Scientist: How does a nanobody grip a patch where exposed aromatic and greasy side chains sit beside charged ones? It has to bury the first kind without stranding the second. Our target is a polyhydroxyalkanoic acid system family protein from Derxia, or possibly one domain of it.

Target sequence: MASISITRNHQLGLEGARRVSQKVVDKLAEKFGLSSGGWQGNSLAFYRPGVDGKVQISDSRVEVTIELGFMFAGFAGAIEQQLAASIDKAIAAG

Starting nanobody: EVQLVESGGGVVQPGGSLRLSCVASRISISFRLMAWYRQTPGNQRDWLATILNEELMDYADSVKGRFTVSRDNAKNTVYLQMNSLRPEDTALYYCRDKEKNYWGQGTLVTVSS

In silico complex, binder last:
């Protein structure tokens, strides 16, 4: 089992963070075949068998955590790098 | 039911190349964790490569740089491109769906002069 945790500060405000986070989750879902549970307050879950992920947002912060089951653990480093790049790009674009 | 069928094995000289194919039926391989293994008589199957999508692949050290795993979801097919083949690459090569634990029948690769 492997864990990914990425936190970024931003100046987009809560609605900007929600928009950016939705774009990031949509891209992950497209790339990895994930489902999303919709927003529960400021939290958005995404998942498939062997992958449990969550985005938590505030007016100044975005946190993404992913728990990877054994079958995906070998990809943890690559997924983290792609996720970090995707988040940074999305925040920069606003 | 679900079948994985490997093909493309054969006899090749050292230094040569082969491309193996694994065609799936009764399941879509889209978003599935697919892998290649090989086996010599009397030994366990050795993991070679795993692919989740066209950007995420992982390789055993013994084949890194010589073998490339890829997929074509429209053809429901996984490939293993094997370059710079050596006699020790001689084995029965298997395709596997790691998520459901389905295996193919294998395709034989013989590397000899």
């Amino acid at each position: 089992m492997a864990s990914i945790s990425i936190t970024r500060n931003h100046q987009l405000g809560l609605e900007g963070a929600r928009r950016v986070s939705q774009k990031v989750v949509d891209k992950l879902a497209e790339k990895f075949g994930l489902s999303s549970g919709g927003w529960q307050g400021n939290s958005l879950a995404f998942y498939r068998p062997g992958v449990d992920g969550k985005v938590q947002i505030s007016d100044s912060r975005v946190e993404v955590t992913i728990e990877l089951g054994f079958m995906f653990a070998g990809f943890a480093g690559a997924i983290e790098q792609q996720l970090a790049a995707s988040i940074d790009k999305a925040i920069a674009a606003g | 039911e679900v079948q994985l069928v490997e093909s493309g094995g054969g006899v090749v000289q050292p230094g040569g190349s082969l491309r193996l194919s694994c065609v799936a039926s009764r399941i879509s391989i889209s978003f599935r964790l697919m892998a290649w293994y090989r086996q010599t008589p009397g030994n366990q199957r050795d993991w070679l490569a795993t692919i989740l999508n066209e950007e995420l692949m992982d390789y055993a050290d013994s084949v890194k740089g010589r073998f490339t795993v890829s997929r074509d979801n429209a053809k429901n097919t996984v490939y293993l491109q094997m370059n710079s083949l050596r006699p020790e690459d001689t084995a029965l090569y298997y395709c596997r769906d790691k998520e459901k634990n389905y295996w193919g029948q294998g395709t034989l690769v013989t590397v000899s002069s």

Colleague: The site is mostly helical. The target offers Phe32, Met71, Phe72 and Phe75 as nonpolar surface, with Glu30, Lys31 and a strand residue, Arg48, supplying charge. Numbering runs sequentially along each chain, without an antibody scheme. All structures and binding effects here are computed, not measured.

Scientist: What does L33M+L52I+E99Y do to the starting nanobody?

Colleague: It is predicted to weaken binding greatly. Originally, binder Leu33 in CDR1 and Leu52 in CDR2 lie against the target's aromatic cluster, while Glu99 in CDR3 forms a salt bridge with target Arg48. Tyrosine cannot supply that charge, but the variant has no reliable pose, so blame cannot be assigned.

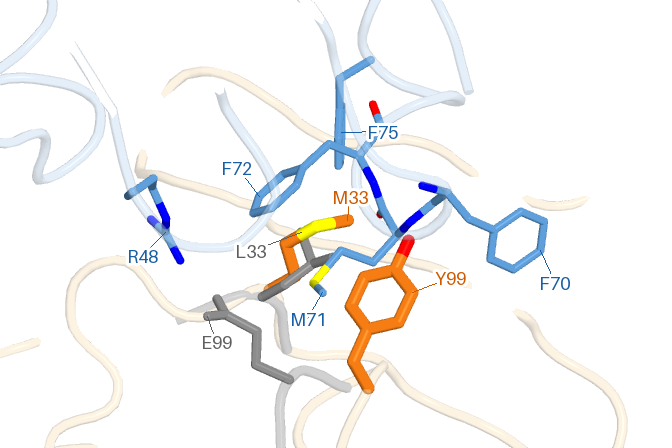
E99Y and L33M overlaid on the earlier pose near target Arg48, Met71 and Phe75, with old side chains gray, new ones orange and target residues blue. In every panel, a dashed line is a polar contact in that particular model; the discussion ignores those that don't recur across predictions.

Scientist: And L52Y alone?

Colleague: Predicted affinity is much lower. Binder Leu52 nestles against target Phe32, Phe72 and Phe75. With tyrosine there, no convincing complex emerges from this sequence, so the contacts offer no explanation.

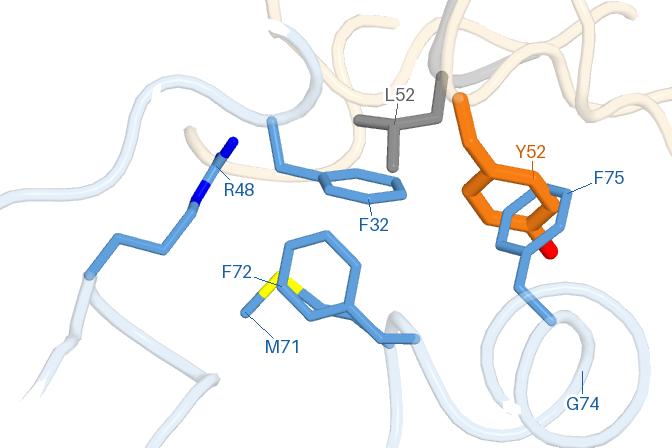
L52Y overlaid on the earlier pose near target Phe32, Arg48, Phe72 and Phe75.

Scientist: What about D58L?

Colleague: Predicted affinity is essentially unchanged. This CDR2 aspartate touches target Phe75, and leucine reaches Gly74 as well. A nonpolar side chain seems suited to those neighbors, yet the starting design remains the baseline.

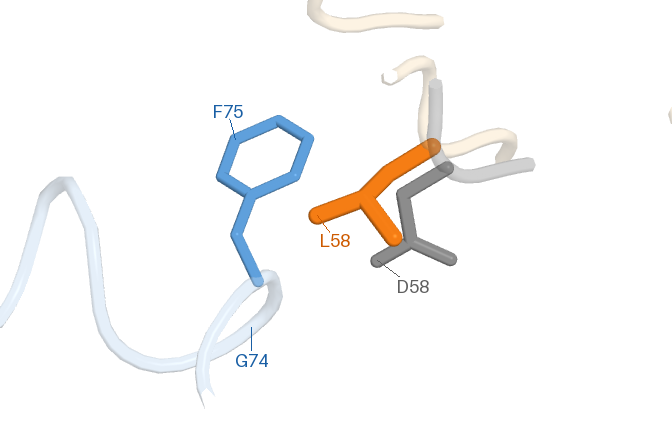
D58L beside target Gly74 and Phe75.

Scientist: How does F31Y+E55D+D58L fare?

Colleague: It is predicted to bind more tightly and becomes the baseline. Binder Tyr31 in CDR1 keeps the phenylalanine's packing on target Lys31, Phe32 and Gly33 and its backbone hydrogen bond to Arg48, while adding a hydrogen bond to the Glu30 backbone. In CDR2, the shorter Asp55 preserves a salt bridge to target Lys31, and Leu58 again covers Gly74 and Phe75. The new hydroxyl is a plausible contributor, though its effect is not isolated.

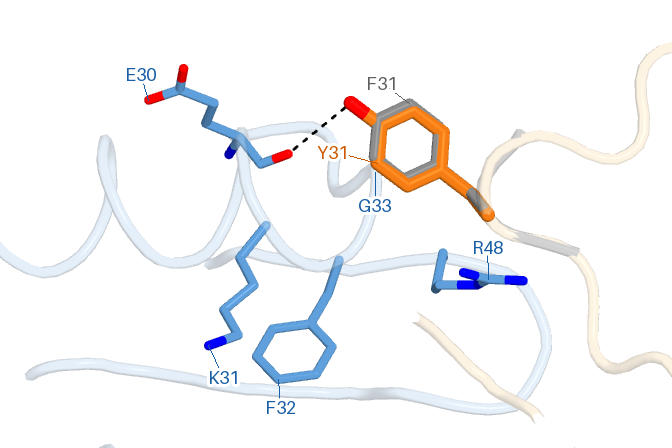
F31Y beside target Glu30, Lys31, Phe32, Gly33 and Arg48.

Scientist: What happens with L33F+L52S?

Colleague: The pair is predicted to weaken binding sharply, and no dependable pose results. Both binder leucines contact target Phe72 and Phe75. Phenylalanine might crowd that surface, or little, polar serine might leave it uncovered.

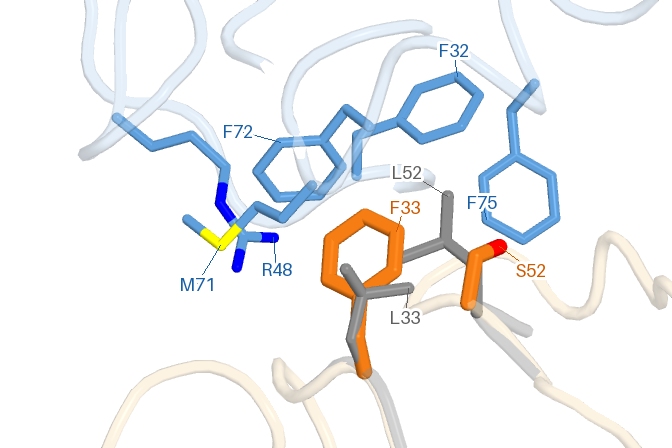
L33F and L52S overlaid on the earlier pose near target Phe32, Met71, Phe72 and Phe75.

Scientist: And M57A?

Colleague: Predicted affinity stays about level. Methionine and alanine at this CDR2 position both merely graze target Phe75, which suggests the side chain contributes little. Binder Asp55 gains some packing on target Lys31, but the baseline keeps Met57.

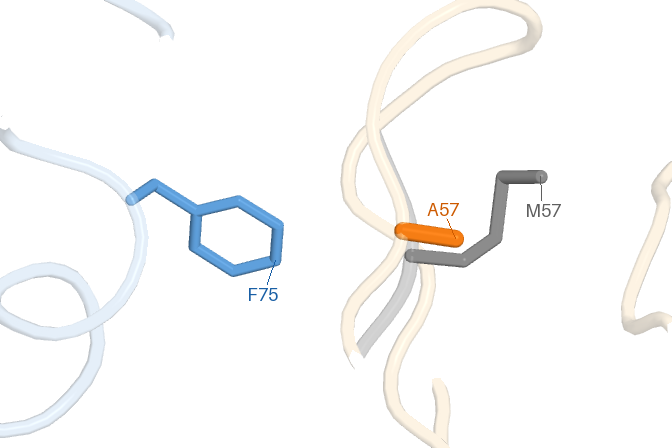
M57A near target Phe75.

Scientist: What does Y31L+L56F do?

Colleague: This variant is predicted to bind far more weakly. In CDR2, binder Leu56 touches target Phe32 and Phe75, and phenylalanine extends to Lys31, Ala78, Ile79 and Gln82. However, binder Leu31 loses the tyrosine's bond to target Glu30 and its packing on Lys31 and Phe32, while binder Leu52 slips off Phe72 and Phe75. Broader contact in one place may cost the fit elsewhere.

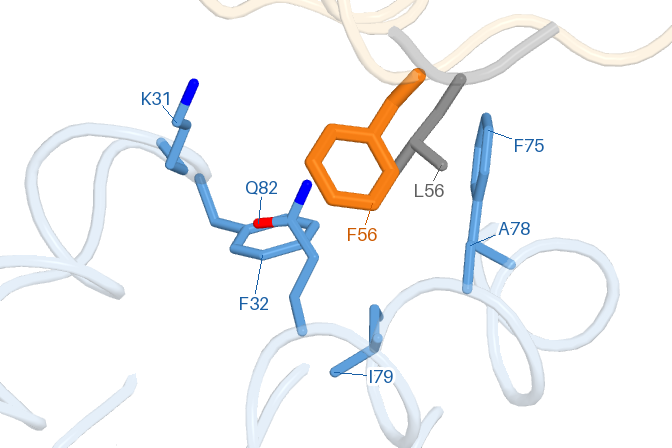
L56F among target Phe32, Phe75, Ala78, Ile79 and Gln82.

Scientist: How about L33F+D55G+L56V?

Colleague: Predicted affinity is far lower. Glycine removes the binder's charged partner for target Lys31, valine shortens its reach toward Phe32 and Phe75, and phenylalanine adds bulk where Leu33 meets Met71. Any could matter, since the placement is too uncertain to read.

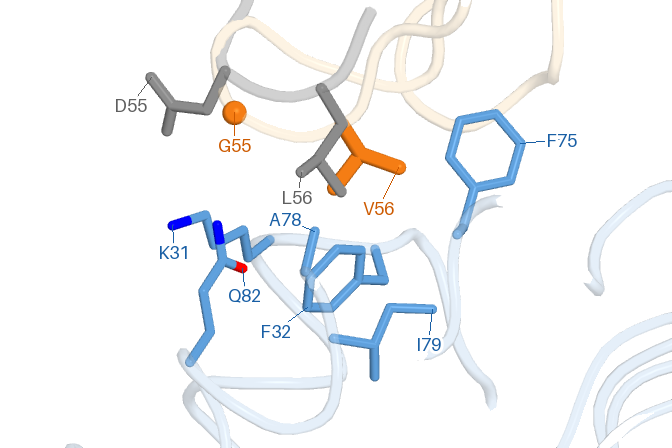
L56V and D55G near target Lys31, Phe32 and Phe75.

Scientist: What about Y31D?

Colleague: By itself, it is predicted to weaken binding severely. Binder Asp31 retains the backbone bond to target Arg48 and contact with Gly33, but loses the Glu30 bond and the packing on Lys31 and Phe32. Binder Leu33 also leaves target Phe72, and Leu52 leaves Phe75. New contacts from binder Asn53 to the target Lys31 backbone and from Leu56 to Ile79 do not compensate. I infer that the ring helps seat the loops, and a negative charge near target Glu30 may also be unwelcome.

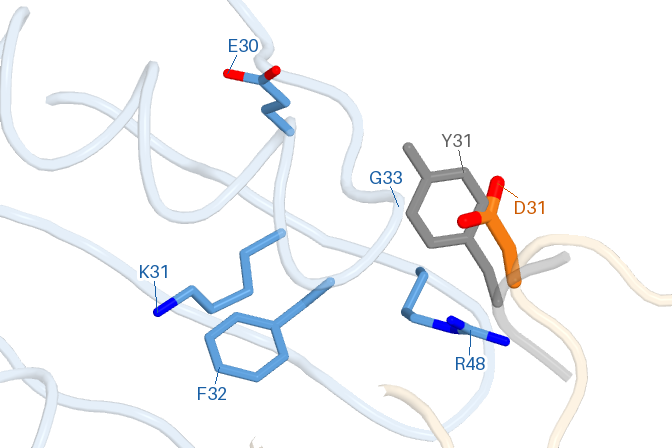
Y31D beside target Glu30, Lys31, Phe32, Gly33 and Arg48.

Scientist: And L52E+N53L?

Colleague: Predicted affinity is much lower, with no trustworthy pose. Binder Asn53 in CDR2 only brushes target Lys31 and Phe32, whereas Leu52 sits against three phenylalanines. Burying a carboxylate there is probably costly, though the two mutations are not separated.

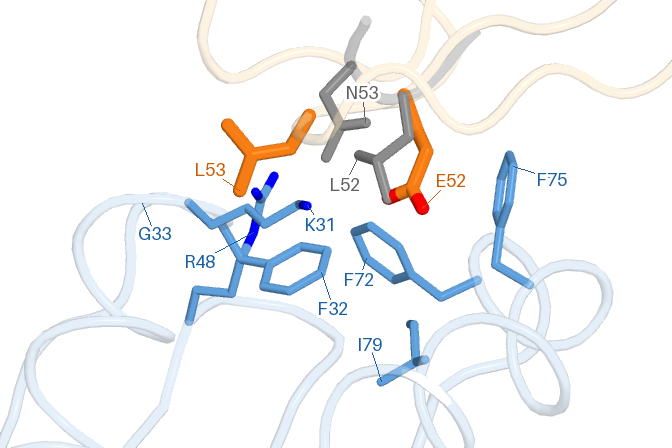
L52E and N53L overlaid on the earlier pose near target Lys31, Phe32, Phe72 and Phe75.

Scientist: What comes of N53S+D55E+L58D?

Colleague: It is predicted to bind more weakly. Binder Ser53 makes no lasting contact, and Asp58 keeps target Phe75 but loses Gly74. Binder Glu55 holds the salt bridge to target Lys31 and even adds a hydrogen bond to Gln82. Two mutations undo earlier ones, hinting that Asp55 and Leu58 suit this baseline, although the serine confounds that reading.

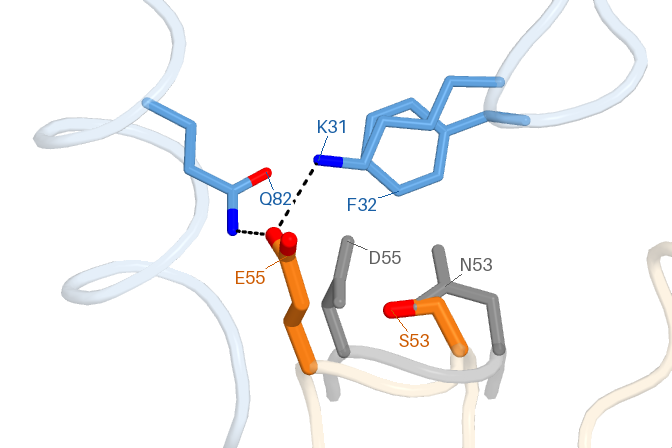
D55E and N53S near target Lys31, Phe32 and Gln82.

Scientist: And L52G+D55E?

Colleague: That is predicted to weaken binding drastically, leaving no credible pose. We have seen binder Glu55 pair with target Lys31, so suspicion falls more on Gly52, which has no side chain to cover the target's phenylalanines.

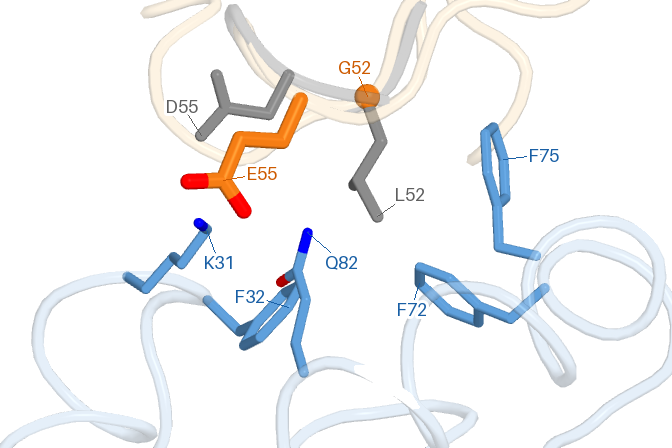
L52G and D55E overlaid on the earlier pose near target Lys31, Phe32, Phe72 and Phe75.

Scientist: What does Y31N+T50Y+L58I give?

Colleague: A far lower predicted affinity. Binder Asn31 retains both hydrogen bonds but loses packing on target Lys31. In CDR2, Tyr50 contacts only target Phe75, as threonine does, and Ile58 matches leucine's contacts. So little changes that the contacts hardly explain the drop, though losing one ring or accommodating another could contribute.

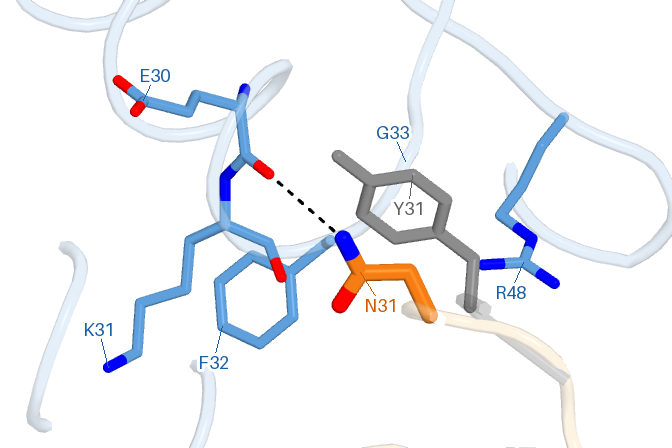
Y31N beside target Glu30, Lys31, Phe32, Gly33 and Arg48.

Scientist: How does T50W+L56W fare?

Colleague: It is predicted to bind much more weakly. Binder Trp50 still meets just target Phe75. Trp56 keeps the leucine's partners, adds target Leu28, Lys31, Ile79 and Gln82, and hydrogen bonds to Gln82, while binder Asn53 settles against Lys31. Those gains do not account for the result, but two large rings around Phe75 may strain the fit.

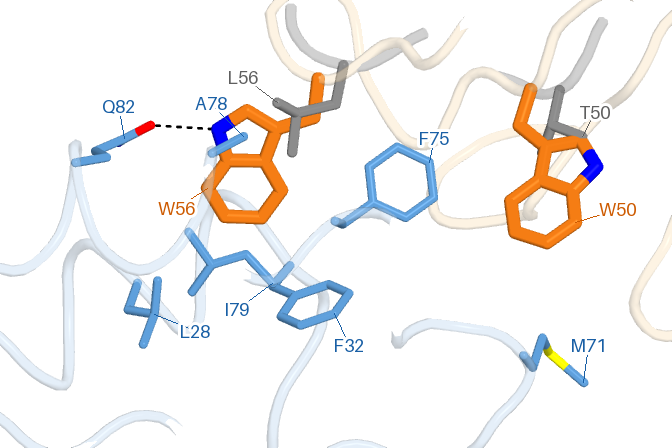
L56W and T50W near target Leu28, Phe32, Phe75, Ile79 and Gln82.

Scientist: What about L52Y on the current baseline?

Colleague: Here it is predicted to strengthen binding, and it is carried forward. Binder Tyr52 keeps leucine's contacts with target Phe32, Phe72 and Phe75 and adds hydrogen bonds to the Phe32 backbone and Arg48. Binder Leu56 also reaches target Ile79. Tyrosine can cover nonpolar surface while satisfying polar groups at its edge.

Scientist: Yet the same mutation greatly lowers predicted affinity in the starting design.

Colleague: The backgrounds differ only by F31Y+E55D+D58L. Those mutations may position the loops to accept the ring, though the contacts do not show how.

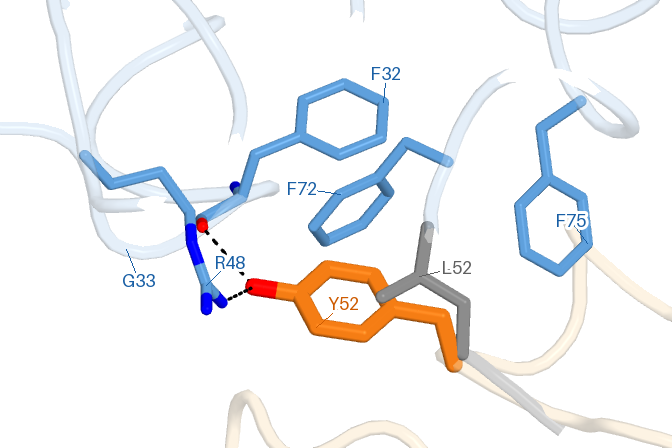
L52Y among target Phe32, Gly33, Arg48, Phe72 and Phe75.

Scientist: What happens with S30R+K98L?

Colleague: Predicted affinity is higher, and this becomes the baseline. Binder Ser30 in CDR1 has no stable partner, whereas the long, positive Arg30 forms a salt bridge with target Glu30. In CDR3, leucine only skims target Met71, as lysine does. The bridge is the visible gain, but either mutation could help.

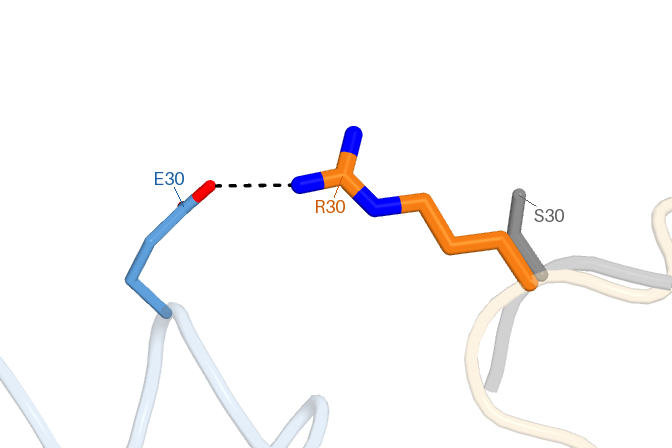
S30R beside target Glu30.

Scientist: And D55M+E99W?

Colleague: Together they are predicted to weaken binding greatly, and the pose becomes unreliable. They remove the binder's acidic partners for target Lys31 and Arg48, plausibly leaving both positive charges against nonpolar side chains.

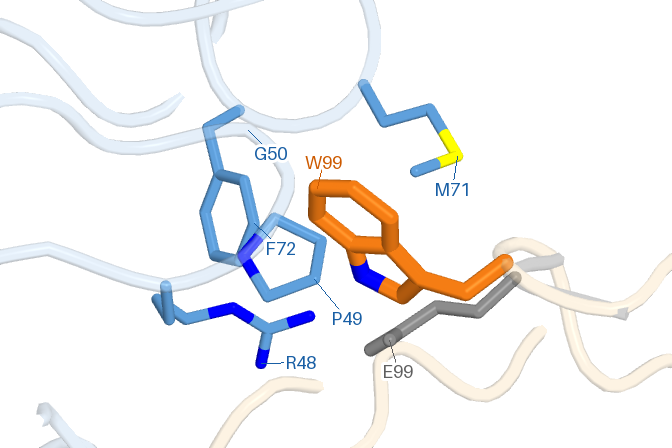
E99W overlaid on the earlier pose near target Arg48, Pro49, Met71 and Phe72.

Scientist: What about L33G+E99L?

Colleague: Predicted affinity is again far lower, without a well-defined complex. Glycine strips away the binder side chain covering target Met71, Phe72 and Phe75, and leucine cannot form the salt bridge to Arg48. Either loss might suffice.

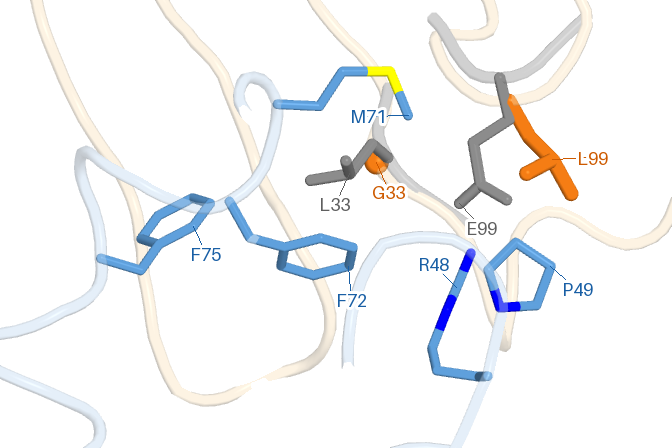
L33G and E99L overlaid on the earlier pose near target Arg48, Met71, Phe72 and Phe75.

Scientist: How does L56F+L98K fare?

Colleague: It is predicted to bind far more weakly. Binder Phe56 adds target Ala78 and Gln82 to the leucine's contacts, while Lys98 loses the faint touch on Met71. That explains little, though every variant with a ring at binder position 56 has much lower predicted affinity, always alongside another mutation.

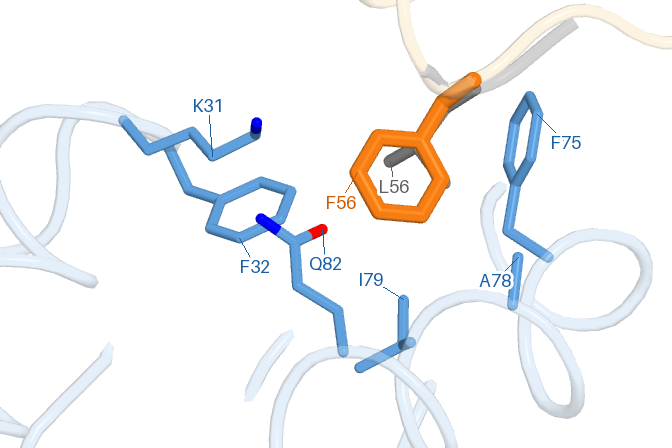
L56F among target Phe32, Phe75, Ala78, Ile79 and Gln82.

Scientist: Which design comes out best overall?

Colleague: The one carrying S30R+F31Y+L52Y+E55D+D58L+K98L. It is predicted to bind far more tightly than the start, with moderate confidence in the modelled interface.

Final nanobody: EVQLVESGGGVVQPGGSLRLSCVASRISIRYRLMAWYRQTPGNQRDWLATIYNEDLMLYADSVKGRFTVSRDNAKNTVYLQMNSLRPEDTALYYCRDLEKNYWGQGTLVTVSS

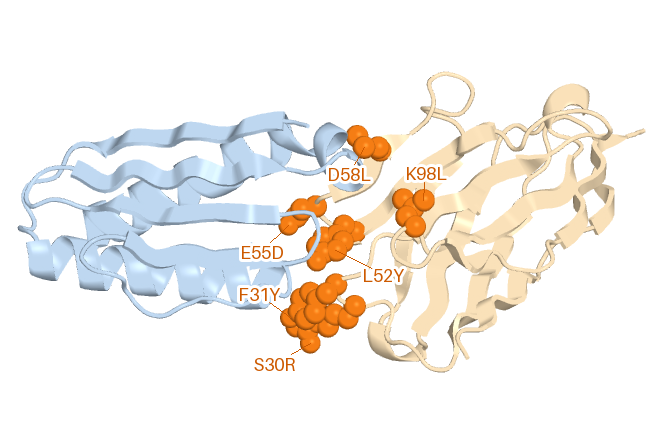
The final complex, with the target pale blue, the binder pale orange and side chains that differ from the start as orange spheres.

Scientist: So what does this target want from a binder?

Colleague: The predictions favor a snug nonpolar center with matched charges around it. Binder Leu33, Thr50, Leu56 and Leu58 surround target Phe75 with modestly sized side chains. Binder Tyr31 and Tyr52 combine ring packing on target Phe32 with hydrogen bonds, though Tyr52 is favored only in the altered background. At the rim, binder Arg30, Asp55 and Glu99 pair with target Glu30, Lys31 and Arg48, respectively.

The predictions disfavor losing the ring at binder position 31, placing tiny or charged residues at 52, replacing Leu33, adding bulky rings at 50 or 56, and removing the acids at 55 or 99. Most of those warnings rest on combined mutations, so they are tentative for any single position. Extra contacts alone are a poor guide to predicted affinity here.